# Mutating an antibody Fv against ribosomal protein L19

The starting design was an antibody Fv set against a largely β-stranded surface of 50S ribosomal protein L19 from Candidatus Roizmanbacteria. All structures and outcomes described here came from computational prediction, and none from experiment.

Target: MANHIIVKDVDCKIGDTIKISYSFKEGDKFKKQIFQGILLAIKGEGNNRMITVRKLSHDNLGIERIFPVISPFIESVTVVKHGVVRRSKLYFIRKLSESELRDRLT

Starting design: VH: DVQLQQSGAELVRPGASVKLSCKASGYIFRNESMHWVKQTPVHGLEWIGAINAGSGFNAYSQKFKGKATKTADKSSSTAYMELRSLTSEDSAVYYCTILDPLIDALDYWGQGTLVTVSS VL: DIVMTQSPKSMSMSVGERVTLSCKASENVENSLSWYQQKPEQSPKLLIYGASNRFTGVPDRFTGSGSATDFTLTLSSVQAEDLADYYCGQNLYLPWTFGAGTKLELK

A model of the two together, with the target as the first chain:
Amino acid sequence: MANHIIVKDVDCKIGDTIKISYSFKEGDKFKKQIFQGILLAIKGEGNNRMITVRKLSHDNLGIERIFPVISPFIESVTVVKHGVVRRSKLYFIRKLSESELRDRLT
Amino acid sequence: DVQLQQSGAELVRPGASVKLSCKASGYIFRNESMHWVKQTPVHGLEWIGAINAGSGFNAYSQKFKGKATKTADKSSSTAYMELRSLTSEDSAVYYCTILDPLIDALDYWGQGTLVTVSS
Amino acid sequence: DIVMTQSPKSMSMSVGERVTLSCKASENVENSLSWYQQKPEQSPKLLIYGASNRFTGVPDRFTGSGSATDFTLTLSSVQAEDLADYYCGQNLYLPWTFGAGTKLELK
Repeated sequence: MANHIIVKDVDCKIGDTIKISYSFKEGDKFKKQIFQGILLAIKGEGNNRMITVRKLSHDNLGIERIFPVISPFIESVTVVKHGVVRRSKLYFIRKLSESELRDRLT
Repeated sequence: DVQLQQSGAELVRPGASVKLSCKASGYIFRNESMHWVKQTPVHGLEWIGAINAGSGFNAYSQKFKGKATKTADKSSSTAYMELRSLTSEDSAVYYCTILDPLIDALDYWGQGTLVTVSS
Repeated sequence: DIVMTQSPKSMSMSVGERVTLSCKASENVENSLSWYQQKPEQSPKLLIYGASNRFTGVPDRFTGSGSATDFTLTLSSVQAEDLADYYCGQNLYLPWTFGAGTKLELK
């Protein structure tokens, strides 16, 4: 199982904090959306590859989003911070607050 | 440091086309978006669109669809914008500028290319 | 399109005075607002991003504030080199849009 993936020419590793900039239609306008979080999972093969990114907020609401790696709506991907966690601890990450997660990955 | 060198001023006739260039240095061309902005005294700063050679993202302001075509050449780190069917309303200074994805802002601007459309 | 309205259109100030520039968005743009400085015959220069973050090398006399629809740029003590046009721009909704600018003059 791969622990890294190239997304839009950026090499991303499980445990990294990545920032995804993408656009979507909202009414008659296109809105830029930023989703920043920990890369938790890489699934699928070829053009069906997906990544799961988990954003934490201060109120402990964990939000996960799944992005198709080849989505034309992704404008950019940026590795903000490298963090390495063992695979067995990835599910543990889903239960932490943003502050707790930041402390354990630095 | 990031530097953007734009092509020289253009004096063109109505109905013609012009292709502007913007060469980047100190910039990983496939990781950051290049934006184009038009400036005139009448309309001020107008966003034309963005292109990211790495992601394939290529967006246009509706006003400039059909007028502008943006491309990028990764091997030369150069972005291009072609303006076609020129009219006097296309006379402007055209800037290329880089979106820094970490701060989500246009932090480096080219020197601008003056396009003058005259009959 | 999101309309960015700047005020005043121009102002004359003495060195050392405090200046407050206004930028209002026609719709909520969250904190997706930048301030730019443009001197004569030059390209725009980023001053503030994310409504309140000073870009590298920008003097701390420049302060951005506000959110949603109402934003301000404050110069705590205007210097001679601050003579320029100042623009705000939003980058939440496509197309990105800019204000018409505020011209800052001395005397």

Residues are numbered sequentially along each chain, not by an antibody scheme. VL's CDR-L3 lay along the target's K29–K32 strand, pairing backbone to backbone, while VL E27 and E30 formed salt bridges with target K29 and K31. VH reached target K8, D9 and E75 mainly through CDR-H1 and CDR-H2, and target K19, K32, I34 and T78 through CDR-H3. Each step was made on, and compared with, the best design so far, called the baseline.

## Step 1: VL L94→R

VL L94→R produced a large predicted gain and became the baseline. Like leucine, arginine packed on target F30 and hydrogen-bonded to its backbone, but it also reached target S23 with a hydrogen bond. A long side chain with a polar tip probably suited this site, even though VH S33 lost its hydrogen bond to target E75.

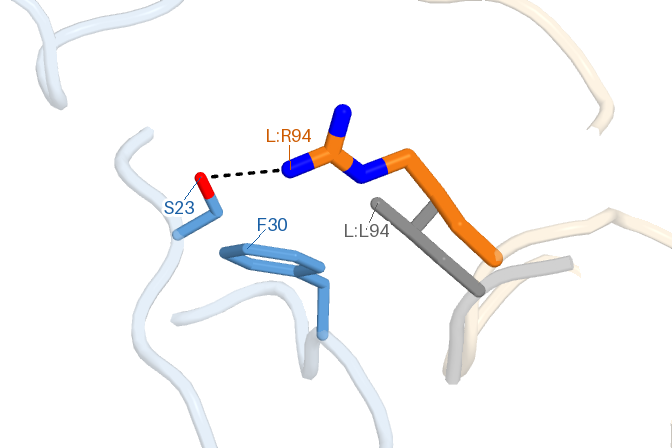
VL L94→R beside target S23 and F30, with the old side chain gray, the new one orange and target residues blue. Throughout, dashed lines are the polar contacts of just the one model drawn; the discussion ignores those that don't recur across predictions.

## Step 2: VH F57→W

VH F57→W ranked about level with the baseline and was not kept. Both rings packed on target E75, so enlarging this CDR-H2 aromatic brought no evident benefit.

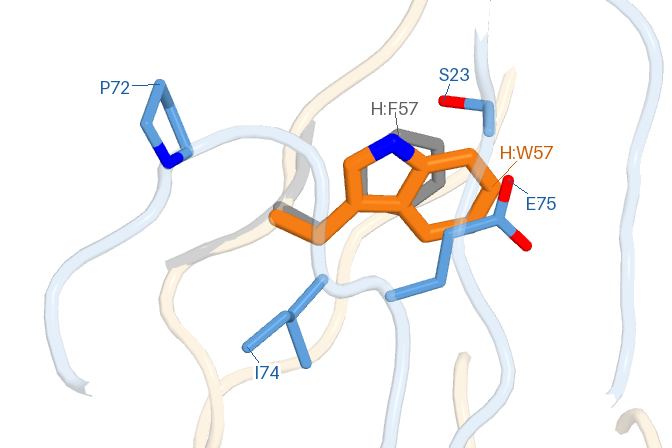
VH F57→W with target S23, P72, I74 and E75.

## Step 3: VH F57→W + VL S32→A

Combining VH F57→W + VL S32→A left the ranking essentially unchanged, and the baseline stood. Tryptophan again rested on target E75, and VL position 32, in CDR-L1, made no steady target contact as serine or alanine.

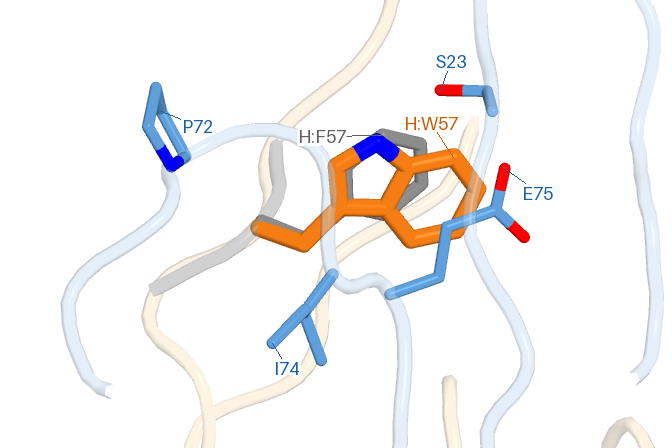
VH F57→W near target S23, P72, I74 and E75.

## Step 4: VH E32→R + VL N91→H

VH E32→R + VL N91→H outperformed the baseline in silico, and both were carried forward. The contacts did not explain why. Neither residue at VH 32 steadily touched the target. VL N91 had made a backbone hydrogen bond to target K32, which histidine only grazed, and VH N52 lost its bond to the target E75 backbone.

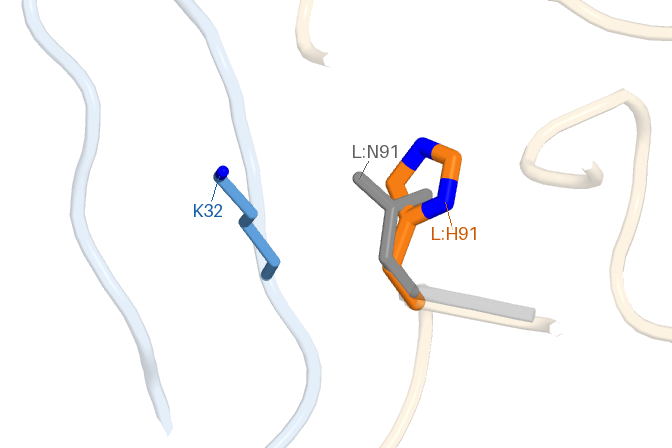
VL N91→H next to target K32.

## Step 5: VL L92→R + VL Y93→I

With VL L92→R + VL Y93→I, the design ranked far lower and was dropped. No reliable binding arrangement was predicted. In the baseline, VL L92 packed on target K31 and paired with the target K32 backbone, while VL Y93 hydrogen-bonded to target E26 and lay against K29 and K31. Added positive charge near these lysines, loss of the phenol ring, or both could have been responsible.

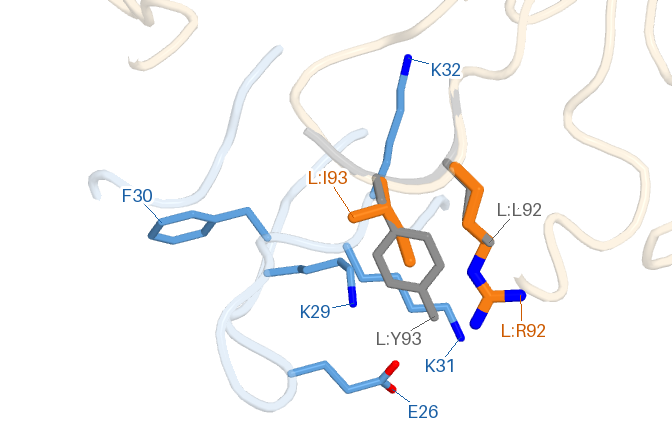
VL L92→R + VL Y93→I, overlaid on the baseline pose, with target E26 and K29–K32.

## Step 6: VH N31→L + VH S33→T

VH N31→L + VH S33→T ranked higher and became the new baseline. Both CDR-H1 positions stayed peripheral: leucine brushed target V10 as asparagine had, and threonine brushed target S76 as well as E75. Such faint contacts offered no clear explanation, and neither mutation could be credited alone.

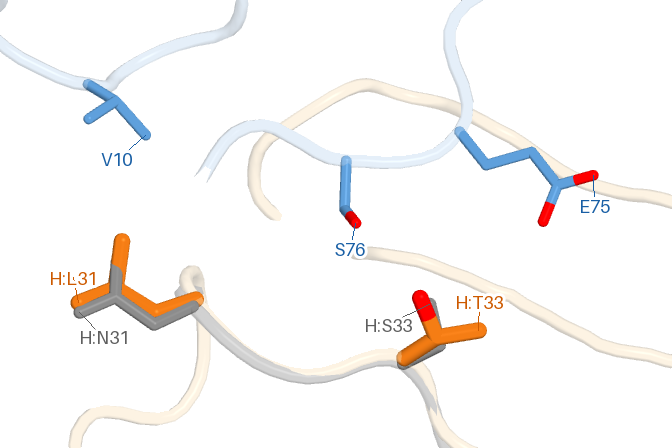
VH N31→L + VH S33→T with target V10, E75 and S76.

## Step 7: VH F57→L + VL W96→V

A predicted loss followed VH F57→L + VL W96→V, so neither was kept. Leucine still packed on target E75, but valine lost the light touch that VL W96 had on target K32. Removing either aromatic ring may have loosened packing at the interface or within the Fv.

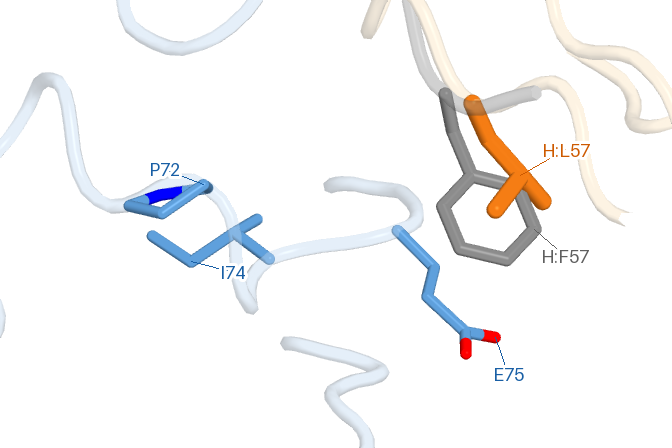
VH F57→L with target P72, I74 and E75.

## Step 8: VH R30→K + VL Y93→K

VH R30→K + VL Y93→K underperformed badly in silico and was discarded. The complex could not be placed with confidence. VH R30 had engaged target D9 through packing, a salt bridge and a hydrogen bond to its backbone, a combination lysine may struggle to reproduce. At VL 93, lysine would bring like charge toward target K29 and K31.

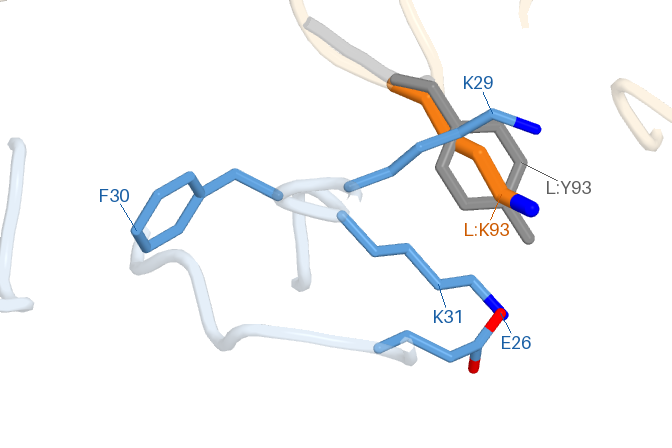
VL Y93→K, overlaid on the baseline pose, with target E26, K29, F30 and K31.

## Step 9: VL Y93→H

VL Y93→H alone caused a large predicted loss and was not adopted. Again the binder's placement was uncertain. Histidine is aromatic and polar, but shorter than tyrosine, and probably could not reach target E26 while covering target K29 and K31. Loss of this tyrosine might therefore have been enough to account for steps 5 and 8.

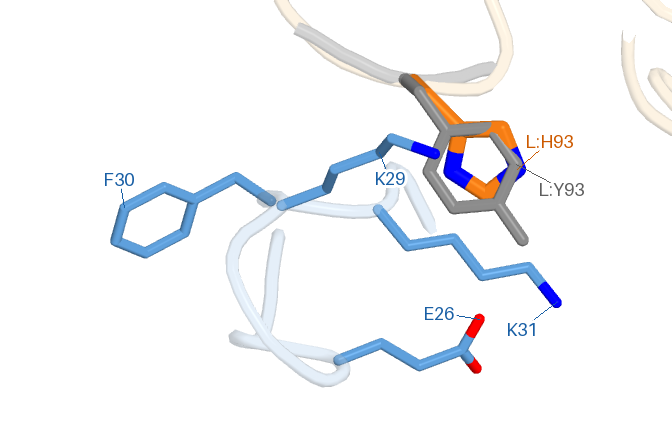
VL Y93→H, superimposed on the baseline pose, near target E26, K29, F30 and K31.

## Step 10: VH S55→F + VL W96→F

VH S55→F + VL W96→F ranked far below the baseline and was set aside. VH S55 had packed on target K8 and hydrogen-bonded to the target E75 backbone. Phenylalanine packed on target K8, I74 and E75 but could not supply that bond. VL F96 lost contact with target K32, while VH L102 gained packing on target T78. The extra packing apparently did not compensate for what was removed.

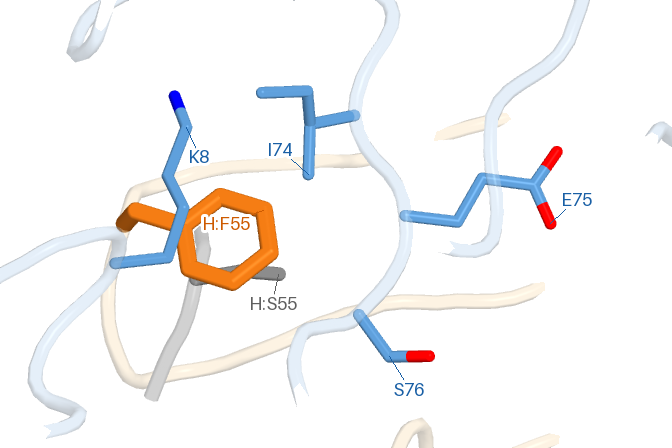
VH S55→F among target K8, I74, E75 and S76.

## Step 11: VH S55→E + VL E27→Q

The pair VH S55→E + VL E27→Q gave a large predicted loss, leaving the baseline in place. No dependable pose emerged. Glutamate at VH 55 would replace a hydrogen-bond donor with a negative charge near target E75, and neutral glutamine at VL 27 could not keep the salt bridge to target K29. Either might have mattered.

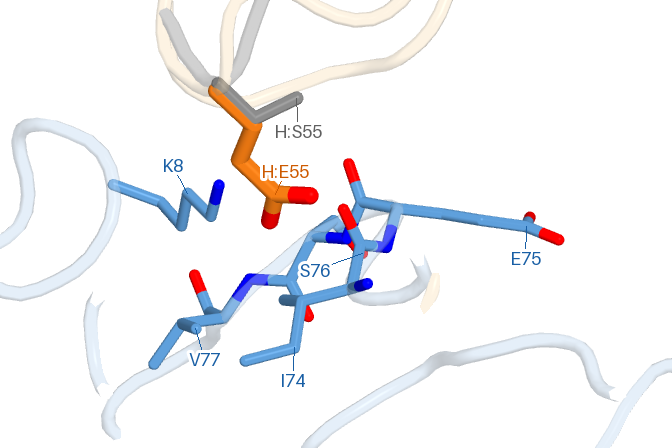
VH S55→E, overlaid on the baseline pose, with target K8 and I74–V77.

## Step 12: VH S55→N + VH L102→G

VH S55→N + VH L102→G also ranked much lower and was not retained. Asparagine preserved serine's contacts with target K8 and E75, and glycine kept the backbone hydrogen bond to target K19. However, neighbouring VH P101 no longer packed on target T78. Glycine may have made CDR-H3 too flexible, though a cost from the larger asparagine could not be excluded.

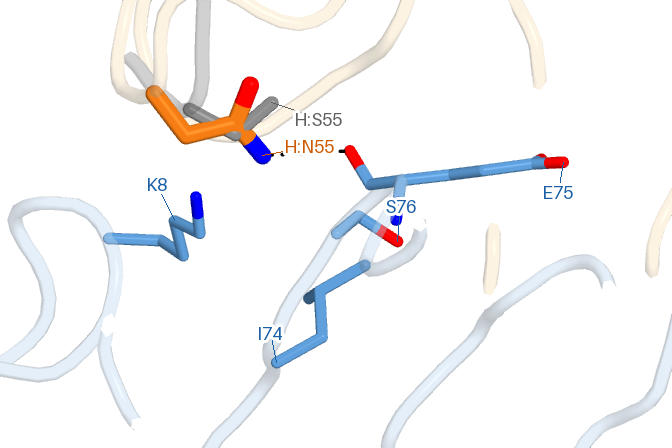
VH S55→N with target K8, I74, E75 and S76.

## Step 13: VH R30→Y + VH G54→E

After VH R30→Y + VH G54→E, the design fell far down the ranking and was dropped. Its position on the target was unresolved. Tyrosine could not replace arginine's salt bridge to target D9, and VH G54 had sat just beside target K8 and D9, where glutamate would add bulk and negative charge. Both mutations plausibly worked against that aspartate.

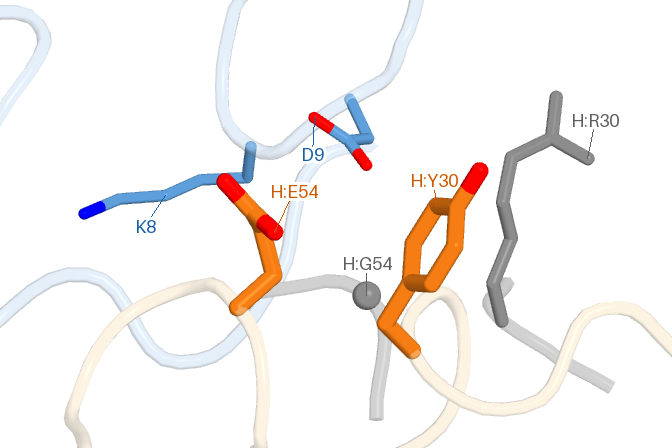
VH R30→Y + VH G54→E, overlaid on the baseline pose, with target K8 and D9.

## Step 14: VH G54→D + VL R94→T

VH G54→D + VL R94→T strongly underperformed in silico, and the baseline remained. The new aspartate pressed against like-charged target D9, and framework residue VH K74 lost its salt bridge to it. VL R94 had by now also formed a salt bridge with target E75. Threonine lost that bridge, the bond to target S23 and the packing on target F30, keeping only the backbone pairing. Packing on target T78 shifted from VH P101 to VH L102. Both mutated sites looked unfavorable, but their effects were not separated.

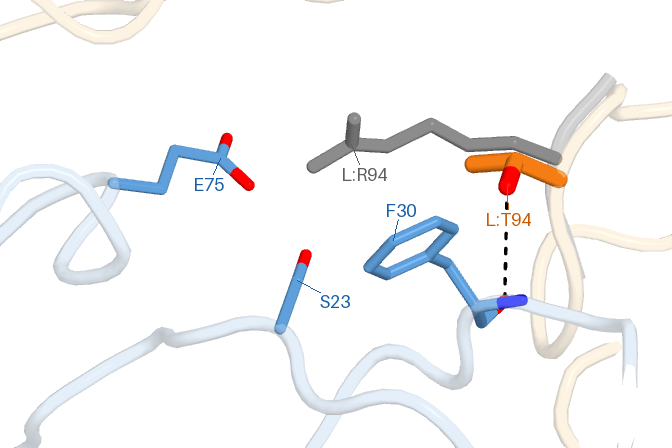
VL R94→T with target S23, F30 and E75.

## Step 15: VL L92→M

VL L92→M made no appreciable difference to the ranking, so leucine stayed. Methionine likewise packed on target K31 and paired with the target K32 backbone, suggesting that either nonpolar side chain could cover the lysine's hydrocarbon stem.

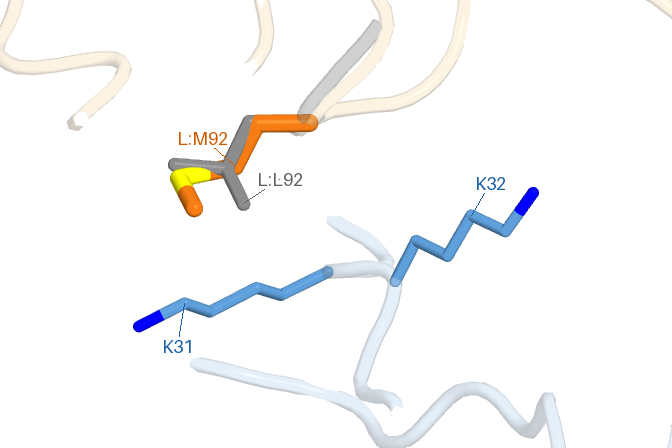
VL L92→M beside target K31 and K32.

## Step 16: VH F57→V + VL R94→F

VH F57→V + VL R94→F brought a large predicted loss and was discarded. No convincing complex was modelled. Phenylalanine at VL 94 could not make arginine's polar contacts with target S23 and E75, and valine at VH 57 offered less surface to pack on E75. Together they may have left that glutamate poorly partnered.

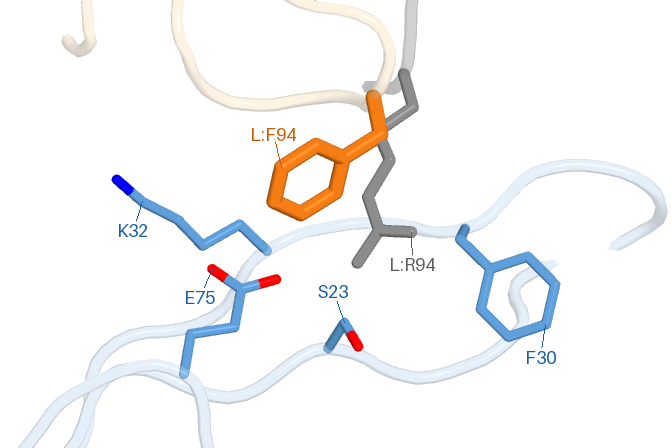
VL R94→F, overlaid on the baseline pose, with target S23, F30, K32 and E75.

## The final design

The best design was the baseline from step 6, carrying VH N31→L + VH E32→R + VH S33→T + VL N91→H + VL L94→R. It ranked far higher than the start, with a confidently predicted interface.

Final design: VH: DVQLQQSGAELVRPGASVKLSCKASGYIFRLRTMHWVKQTPVHGLEWIGAINAGSGFNAYSQKFKGKATKTADKSSSTAYMELRSLTSEDSAVYYCTILDPLIDALDYWGQGTLVTVSS VL: DIVMTQSPKSMSMSVGERVTLSCKASENVENSLSWYQQKPEQSPKLLIYGASNRFTGVPDRFTGSGSATDFTLTLSSVQAEDLADYYCGQHLYRPWTFGAGTKLELK

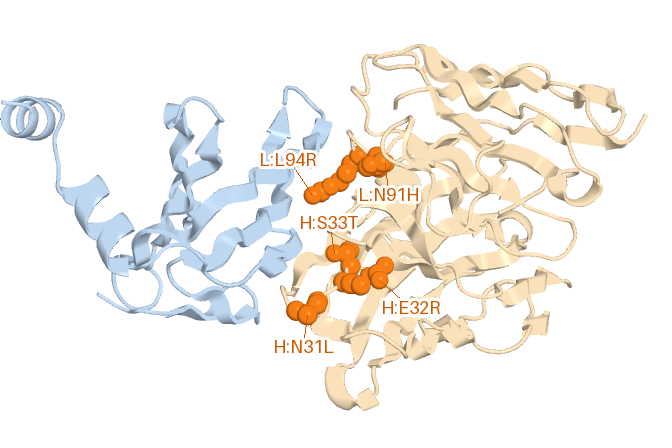
The whole final complex, with the target pale blue, the binder pale orange and side chains that differ from the start as orange spheres.

## What this target wants from a binder

The predictions favored a CDR-L3 paired with the backbone of target F30 and K32. The clearest side-chain preferences were arginine at VL 94, reaching target S23 and E75 while packing on F30, and tyrosine at VL 93, spanning target E26, K29 and K31. Leucine or methionine served at VL 92, and phenylalanine or tryptophan at VH 57.

Other preferences were less certain, resting on paired mutations or on contacts alone. Acidic VL E27, VL E30 and VH D104 met target K29, K31 and K32, while basic VH R30 and K74 met target D9. Small residues appeared to suit VH 54 and 55, with serine at 55 bonding to the target E75 backbone. VH P101 and L102 held CDR-H3 against target K19 and T78.

The predictions argued against replacing VL Y93 or R94. More tentatively, they disfavored acidic side chains near target D9 or E75, extra positive charge beside target K29 and K31, glycine at VH 102, and smaller residues at VL 96.